Student: The target is a NUDIX hydrolase from Plesiomonas, and the binder is a nanobody, with each chain numbered straight through from its first residue.
Target sequence: MTHIPSLSSLHSRFNLTLPATHPTMPWRGGAQAAVLIPLVNRPEPTLLLTQRALHLRHHPGQIAFPGGRAEAQDRSPICTALREAQEETGLPPANAEIWGCLPTLSTVSGYQVTPVVALIEPPFTLSADHNEVAGIFEIPLAVLMNPHHYQALRFWRKHKLHTVYAISVQKKFIWGATAAIMRNLMLQIA
Starting nanobody, the first reference: QVQLQESGGGLVQAGGSLRLSCAASGRTLLILLMGWFRQAPGKEREFVAAISAIIDSTNYADSVKGRFTISRDNAKNTVYLQMNSLKPEDTAVYYCAAIVITESLESKLYWGQGTQVTVSS

A model of the two together, with the target as the first chain:
């Protein structure tokens, strides 16, 4: 198993590598979304993820961070990420200590997705919203921190070379935006 | 729409072998990756194996490494799962899956209907 630094050390590395600011666009309105990147404070730290319900029209069974579109009441990407995580998993916002954000990702549909990184303090009780989520699981952070675990799946389309990252862990296969965010977190705290 | 056609499931004695096939068809098909998942009754659907449609990069779940081999025929958009040394715990519905790049460059996961594999002791 790959050794990783303590969560305190990882927090320091997170702050030193990324300037702390979001894009200057107003939160709310338009195509804004946020996801929560939940680092769970266990003796061996973990990353909390969801699997989308298999009956969903879009992205059935896909592994994703909790999250969704900004709503009118959300004052920041932090608010959106925490609200959506609570709705989908029951994770109480009080258990989350926000570290900051990773760089935004643009989807091909025009959404700007802001990943919000948070330390999650046990104990907590989760309750999956089975209308949206087939399951909730945690992966060891050490798996995420090994750069050799990521496959780069490259393809040529519309005169550009594109890369989709993928990683397999335990009984899950993770790719696309979720794998890209995991890789960006790894780079931020490496 | 992408359609996945599975075949090759059935009943086999422990220690035996089966070969599953999955063919993908549909409009504007750019397949990035194809693979297999399985689901036993009352259990979560779990990853088994995947192969890149672009290069011969493979991934296997730990529980099947050394026993299962995934391969592909890109001309036919078909993947195969050779399952050897089968155990009763391999009993499940096996689902083919494909990650397909749409015309809008969005990646989507498509599922087959599943094929039953039953390993008797």
């Amino acid at each position: 198993m790959t050794h990783i630094p303590s969560l305190s050390s990882l927090h320091s590395r997170f702050n030193l590598t990324l300037p702390a600011t979001h894009p200057t666009m107003p939160w709310r309105g338009g195509a804004q979304a946020a996801v929560l990147i939940p680092l769970v404070n266990r003796p061996e730290p973990t990353l909390l993820l969801t699997q989308r319900a298999l009956h969903l029209r879009h992205h059935p069974g896909q592994i994703a961070f909790p999250g969704g579109r900004a709503e009118a009441q959300d004052r920041s990407p932090i608010c959106t990420a925490l609200r959506e995580a609570q709705e989908e998993t029951g994770l109480p916002p009080a258990n989350a200590e926000i570290w900051g954000c990773l760089p935004t990702l643009s989807t091909v549909s025009g959404y700007q997705v802001t990943p919000v990184v948070a330390l999650i303090e046990p104990p907590f009780t989760l309750s999956a919203d089975h209308n949206e989520v087939a399951g909730i699981f945690e992966i060891p952070l050490a798996v995420l921190m090994n750069p050799h675990h990521y496959q780069a799946l490259r393809f040529w389309r519309k005169h550009k070379l594109h890369t989709v990252y993928a990683i397999s862990v335990q009984k899950k296969f993770i790719w696309g935006a979720t794998a890209a965010i995991m890789r960006n977190l790894m780079l931020q705290i490496a | 729409q992408v359609q996945l056609q599975e075949s090759g499931g059935g009943l086999v004695q422990a220690g035996g072998s089966l070969r599953l096939s999955c063919a993908a068809s549909g409009r504007t098909l750019l397949i990035l990756l194809m693979g297999w998942f399985r689901q036993a009754p009352g259990k979560e659907r779990e990853f088994v194996a995947a192969i890149s449609a672009i290069i011969d990069s493979t991934n296997y779940a730990d529980s099947v490494k050394g026993r299962f081999t995934i391969s592909r025929d890109n001309a036919k958009n078909t993947v195969y799962l050779q399952m050897n040394s089968l155990k009763p715990e391999d009993t499940a519905v096996y689902y083919c899956a494909a990650i397909v790049i749409t015309e809008s460059l969005e990646s989507k996961l498509y599922w087959g209907q599943g094929t039953q594999v039953t390993v008797s002791s």
Every structure and every change in binding discussed here is a computer model's prediction; none of it was observed in an experiment.

Student: The first round is S57Q + I101Y. In the nanobody, S57 sits in CDR2 and hydrogen-bonds to the target's Q151, while I101 in CDR3 lies against the target's F155. What happens when both change?

Tutor: The pair is predicted to destabilize the complex, so the reference stays as it is. The model no longer settles on a trustworthy arrangement, so no new contacts can be read for Q57 or Y101. One possible reason is that tyrosine is bulkier than isoleucine and carries a polar hydroxyl, which may suit the spot by F155 less well. The round can't say which mutation does the damage.

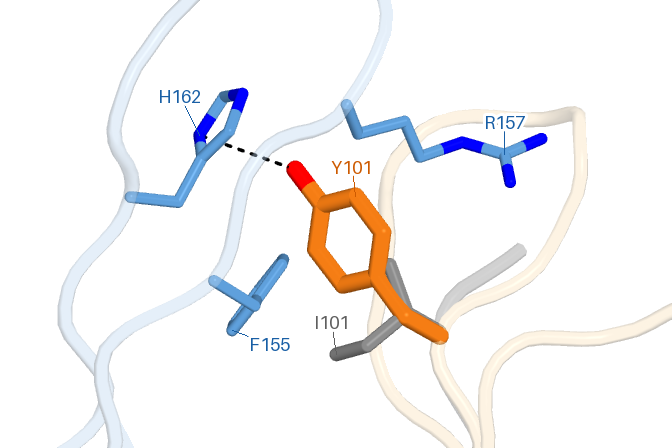
Close-up of I101Y near target residues F155, R157 and H162, with the old side chain in gray, the new one in orange and the target's residues in blue. In every panel, a dashed line is a polar contact in that particular model; the text goes by what most predictions agree on, which may be fewer bonds.

Student: Next is L105G, a single mutation in CDR3. L105 rests against the target's R157. Does removing its whole side chain matter?

Tutor: It does: the mutant is expected to be a stronger binder, and L105G joins the reference. G105 only grazes V108 and R157 on the target. Leucine is greasy and arginine is charged, so the lost contact was probably worth little.

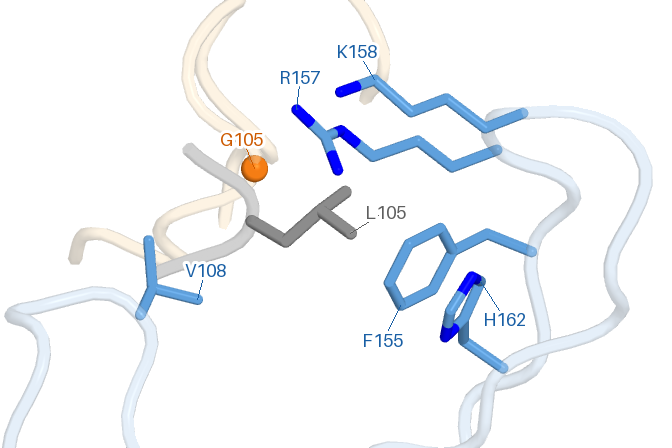
Close-up of L105G, with target residues V108, F155, R157, K158 and H162 drawn.

Student: The following round is L33K + S104Y. L33, in CDR1, is in contact with the target's L153 and F173. S104, in CDR3, makes only slight contact with V108 and R157. How does this pair do?

Tutor: Predicted affinity falls sharply, and the reference is unchanged. Again the model gives no reliable placement, so contacts for K33 and Y104 can't be described. The likelier trouble is K33, since a charged lysine is a poor replacement for leucine between a leucine and a phenylalanine. That remains an inference, because S104Y was not tried alone.

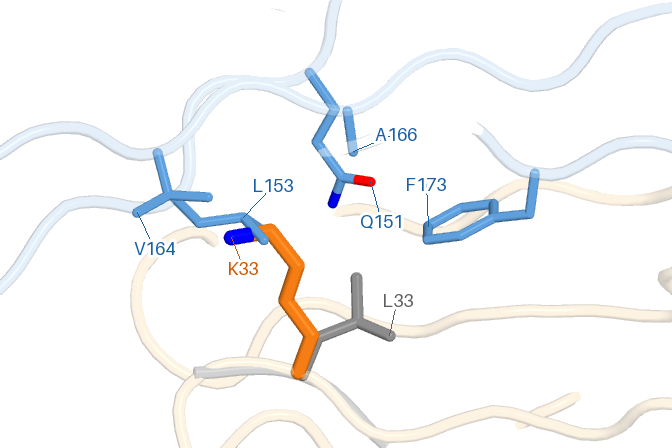
Close-up of L33K, laid onto the earlier design's pose, with target residues Q151, L153, V164, A166 and F173 drawn.

Student: Now L30K, alone. L30 is another CDR1 leucine, and it nestles against the target's F155. Could a lysine take its place?

Tutor: Not according to the model, in which L30K underperforms the reference, so L30 is kept. K30 loses F155 and just brushes the target's W156. Elsewhere, the nanobody's N59 loses its hydrogen bond to S168. A charged side chain probably makes a poorer partner for F155 than a greasy one does.

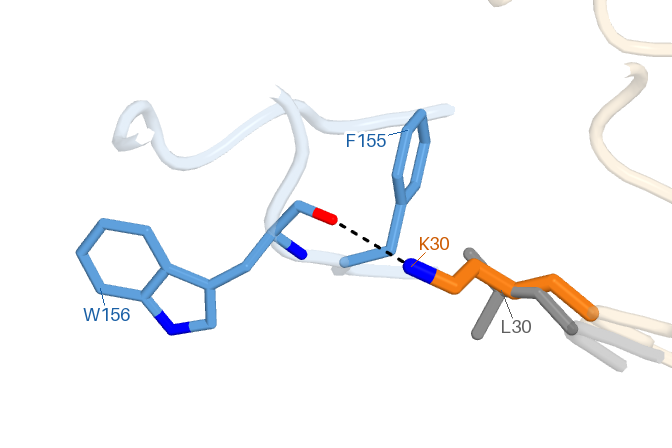
Close-up of L30K, with target residues F155 and W156 drawn.

Student: The next round is S107R, in CDR3. S107 is small and only just reaches the target's W175. What does a long, charged side chain do there?

Tutor: It is predicted to be very harmful, and S107 stays in the reference. The model finds no dependable arrangement for the mutant, so R107 has no contacts to report. Arginine is much larger than serine and charged, and the space beside W175 may not accommodate it.

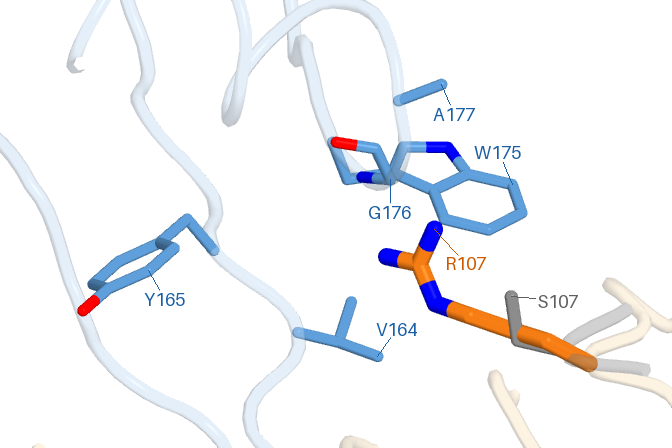
Close-up of S107R, laid onto the earlier design's pose, with target residues V164, Y165, W175, G176 and A177 drawn.

Student: Then comes S57R. S57 still has its hydrogen bond to the target's Q151. What does arginine do at this CDR2 position?

Tutor: The swap is predicted to stabilize the complex, so R57 enters the reference. Its side chain hydrogen-bonds to the backbone of the target's H148 and also lies along Q151. Nearby, N59 trades its hydrogen bond with S168 for one with Q151. Arginine is longer than serine and rich in hydrogen-bonding groups, which probably lets it engage more of this polar stretch.

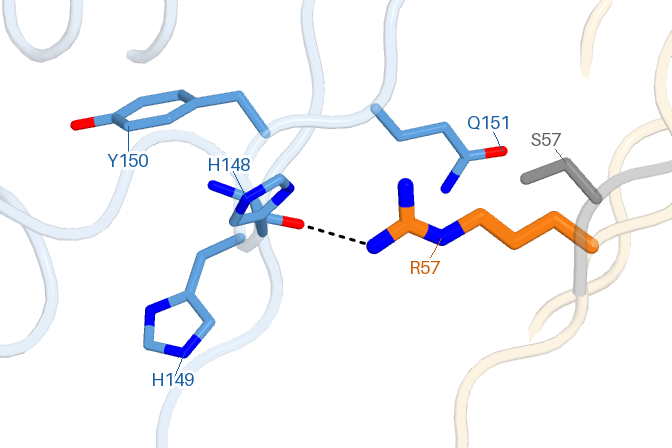
Close-up of S57R, with target residues H148, H149, Y150 and Q151 drawn.

Student: This round returns to CDR3 with S107P. In the current reference, S107 lightly touches the target's H59, V164 and W175. Does proline change much?

Tutor: Yes, S107P outperforms the reference in silico and replaces it. P107 sits firmly against V164 and W175, although the nanobody's W111 loses its hydrogen bond to the backbone of P60. Proline is less polar than serine, which likely suits a valine and a tryptophan better.

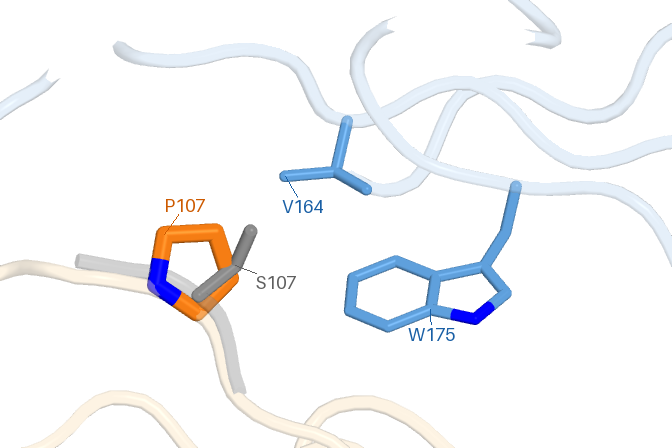
Close-up of S107P, with target residues V164 and W175 drawn.

Student: The next pair is S52W + P107V. S52, in CDR2, has faint contact with the target's Q151 and L153, and P107 leans on V164 and W175. What is the outcome?

Tutor: The double mutant is expected to be a much weaker binder, so neither mutation is carried forward. W52 does gain contact with L153 and A166, but V107 keeps W175 and loses V164. Around them, L33 lets go of L153 and R57 loses its bond to H148, while R45 gains L54 and W111 regains its hydrogen bond to P60. The bulk of tryptophan may disturb its neighbors, but the two mutations can't be separated.

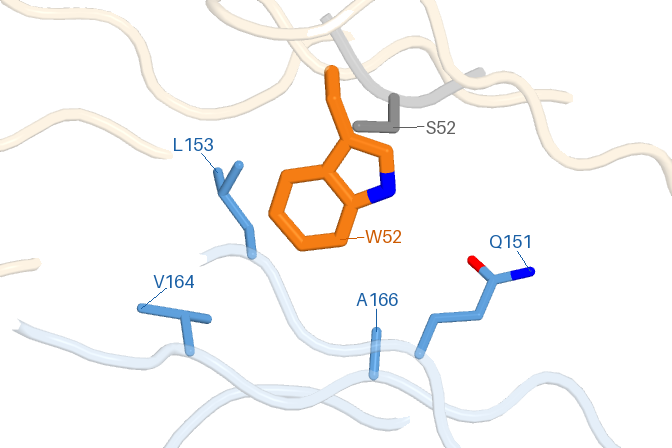
Close-up of S52W, with target residues Q151, L153, V164 and A166 drawn.

Student: Now P107F + K108L. P107 has the same two partners, V164 and W175, and its neighbor K108 barely meets W175. Do two greasier side chains help?

Tutor: Together they are predicted to destabilize the complex severely, and the reference holds. This is a useful warning, because F107 actually touches more of the target: F155, V164 and W175. L108 skims H59 and W175. A50, I54 and I101 also pick up contacts, but L32 loses L153 and V164, and R57 again loses H148. Perhaps the large phenylalanine displaces better-placed neighbors.

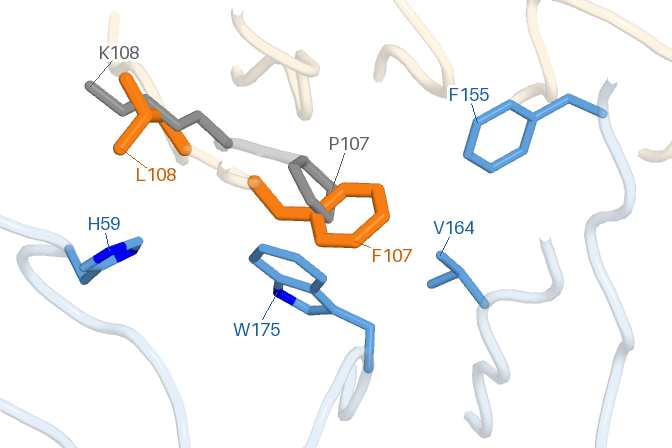
Close-up of P107F and K108L, with target residues H59, F155, V164 and W175 drawn.

Student: The next round is L30M + I99V. L30 still covers the target's F155, and I99, in CDR3, contacts F173 and W175. Both replacements stay greasy, so how do they fare?

Tutor: The pair is predicted to be harmful, and the reference is retained. M30 keeps F155, but V99 touches only W175 and loses F173. That loss comes despite new contacts from R45 to L54 and F47 to K171, and a hydrogen bond from W111 to P60. Valine is smaller than isoleucine, so it may simply fill less space, though this round alone can't assign the blame.

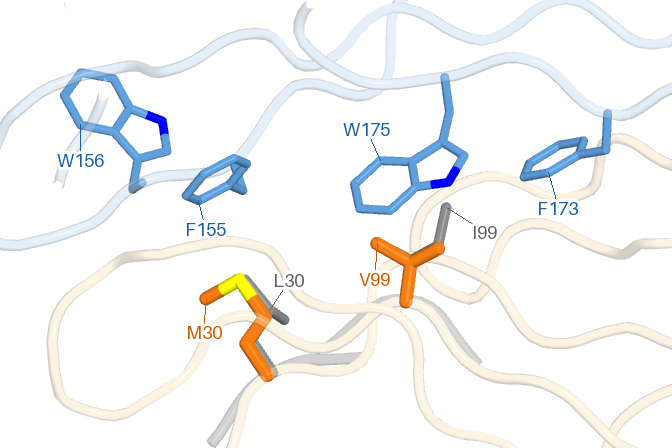
Close-up of I99V and L30M, with target residues F155, W156, F173 and W175 drawn.

Student: Next is L33N + E103D. L33 lies against L153 and F173, and E103, in CDR3, uses its backbone to hydrogen-bond to the target's R157. What do these two do?

Tutor: Predicted affinity drops by a large margin, so both original residues stay. The model places the nanobody differently on the target: N33 now meets L16, and D103 has no lasting contact. Polar asparagine is probably a poor stand-in for leucine beside L153 and F173, but E103D may contribute too.

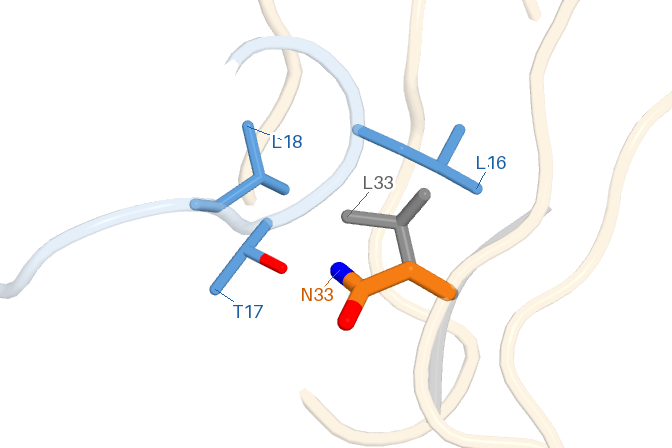
Close-up of L33N, with the old binder laid onto the new pose and target residues L16, T17 and L18 drawn.

Student: This time L30M is made alone, on the same reference that carried it alongside I99V. L30's partner is still F155. Does it matter by itself?

Tutor: It is predicted to be harmless, neither gaining nor losing noticeably, and the reference keeps L30. M30 holds on to F155, as expected when one greasy side chain replaces another of similar size. It also suggests that I99V accounts for most of the earlier pair's loss.

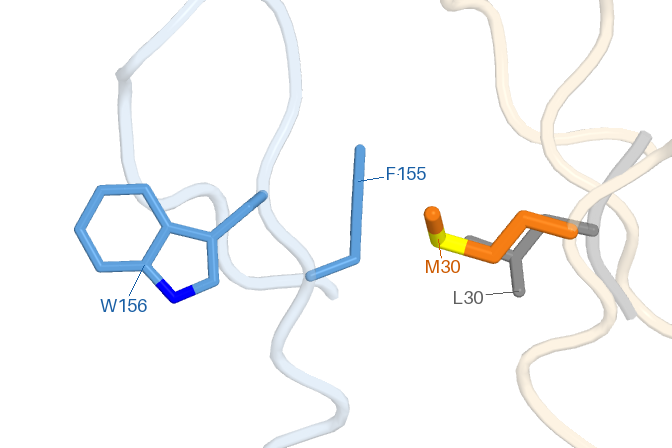
Close-up of L30M, with target residues F155 and W156 drawn.

Student: The next pair is I54R + I55D, in CDR2. I54 only skims the target's R154, and I55 has no steady contact at all. What do two charged residues do here?

Tutor: The pair is predicted to be helpful, and both mutations enter the reference. R54 lightly touches R154 and L161, and D55 still meets nothing steadily. These contacts don't explain the gain, and the round doesn't show which mutation brings it.

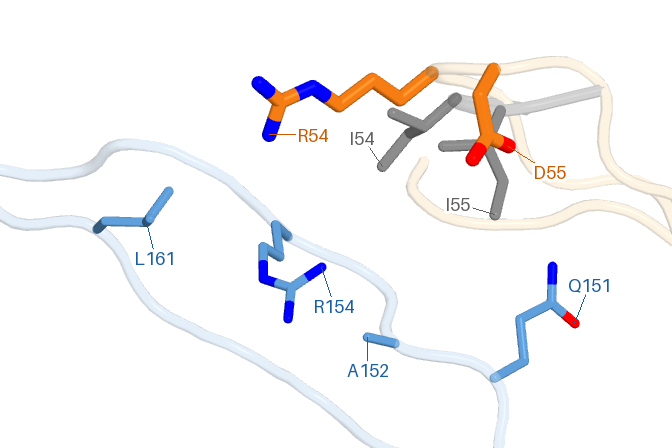
Close-up of I54R and I55D, with target residues Q151, A152, R154 and L161 drawn.

Student: Now R54G + L109M. R54 has those slight contacts with R154 and L161, while L109, in CDR3, rests on W175. What follows?

Tutor: This double mutant is expected to be a stronger binder, and it becomes the reference. G54 touches nothing steadily, whereas M109 reaches F173 as well as W175. Methionine's long, flexible, greasy side chain plausibly suits those two aromatic rings, but the gain belongs to the pair.

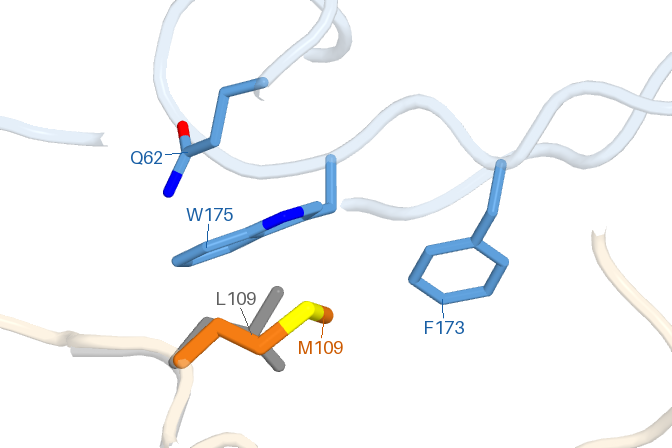
Close-up of L109M, with target residues Q62, F173 and W175 drawn.

Student: The next round is I101V + K108H. I101 contacts F155, and K108 lightly touches W175. Does either swap shift the prediction?

Tutor: Predicted affinity stays about level, so the reference is not replaced. V101 keeps F155, and H108 adds only a faint touch on H59 beside W175. Valine is greasy like isoleucine, which may be why so little changes.

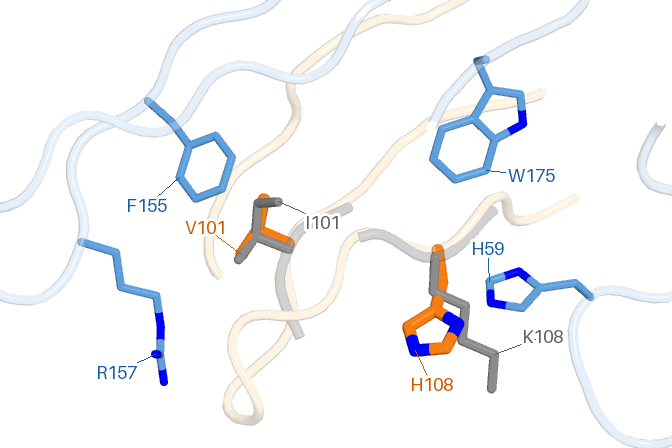
Close-up of I101V and K108H, with target residues H59, F155, R157 and W175 drawn.

Student: That was the last round. Which design finishes as the best?

Tutor: The reference left by R54G + L109M. It carries S57R, L105G, S107P, I54G, I55D and L109M relative to the start, and it is predicted to bind far more strongly than the starting nanobody.
Final design: QVQLQESGGGLVQAGGSLRLSCAASGRTLLILLMGWFRQAPGKEREFVAAISAGDDRTNYADSVKGRFTISRDNAKNTVYLQMNSLKPEDTAVYYCAAIVITESGEPKMYWGQGTQVTVSS

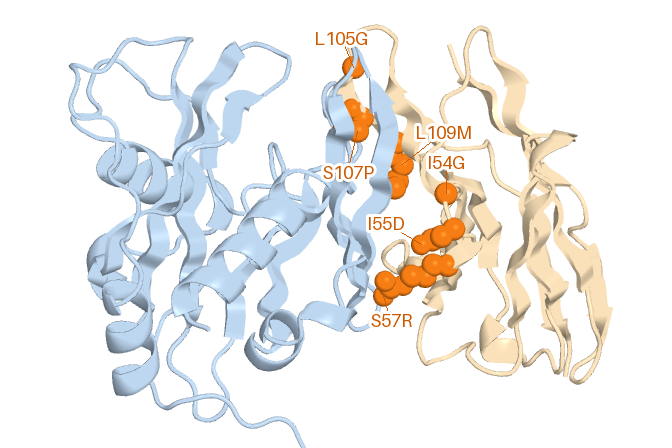
The whole final complex, with the target in pale blue, the binder in pale orange, and the side chains that differ from the start shown as orange spheres.

Student: So what does this target want from a binder?

Tutor: The predictions favor a greasy core with polar contacts around it. In CDR1, position 30 needs a greasy side chain against F155: leucine and methionine do equally well, and lysine does worse. L32 shares F155 with it and also meets L153 and V164, though it was never varied. Leucine is favored at 33, beside L153 and F173; lysine and asparagine both came with large predicted losses, each alongside a second mutation.

In CDR3, the predictions favor isoleucine over valine at 99, facing F173 and W175. At 101, against F155, isoleucine and valine look interchangeable, while tyrosine appeared only in a losing pair. Position 107 favors compact proline against V164 and W175. Arginine is strongly disfavored there, and valine and phenylalanine appeared only in pairs that lost heavily. Methionine at 109 looks promising for F173 and W175, but it was tested only with R54G. Glycine is preferred to leucine at 105.

For the polar contacts, the predictions favor arginine at 57, reaching H148 and Q151. E46 forms a salt bridge with the target's K171, and F47 pairs with K171 through its backbone; neither was varied. The gains at 54 and 55 came in pairs, and the contacts don't explain them.

What to avoid is charge or polarity in the greasy core, and bulk added just to touch more of the target: P107F + K108L gained contacts and still lost badly in the predictions.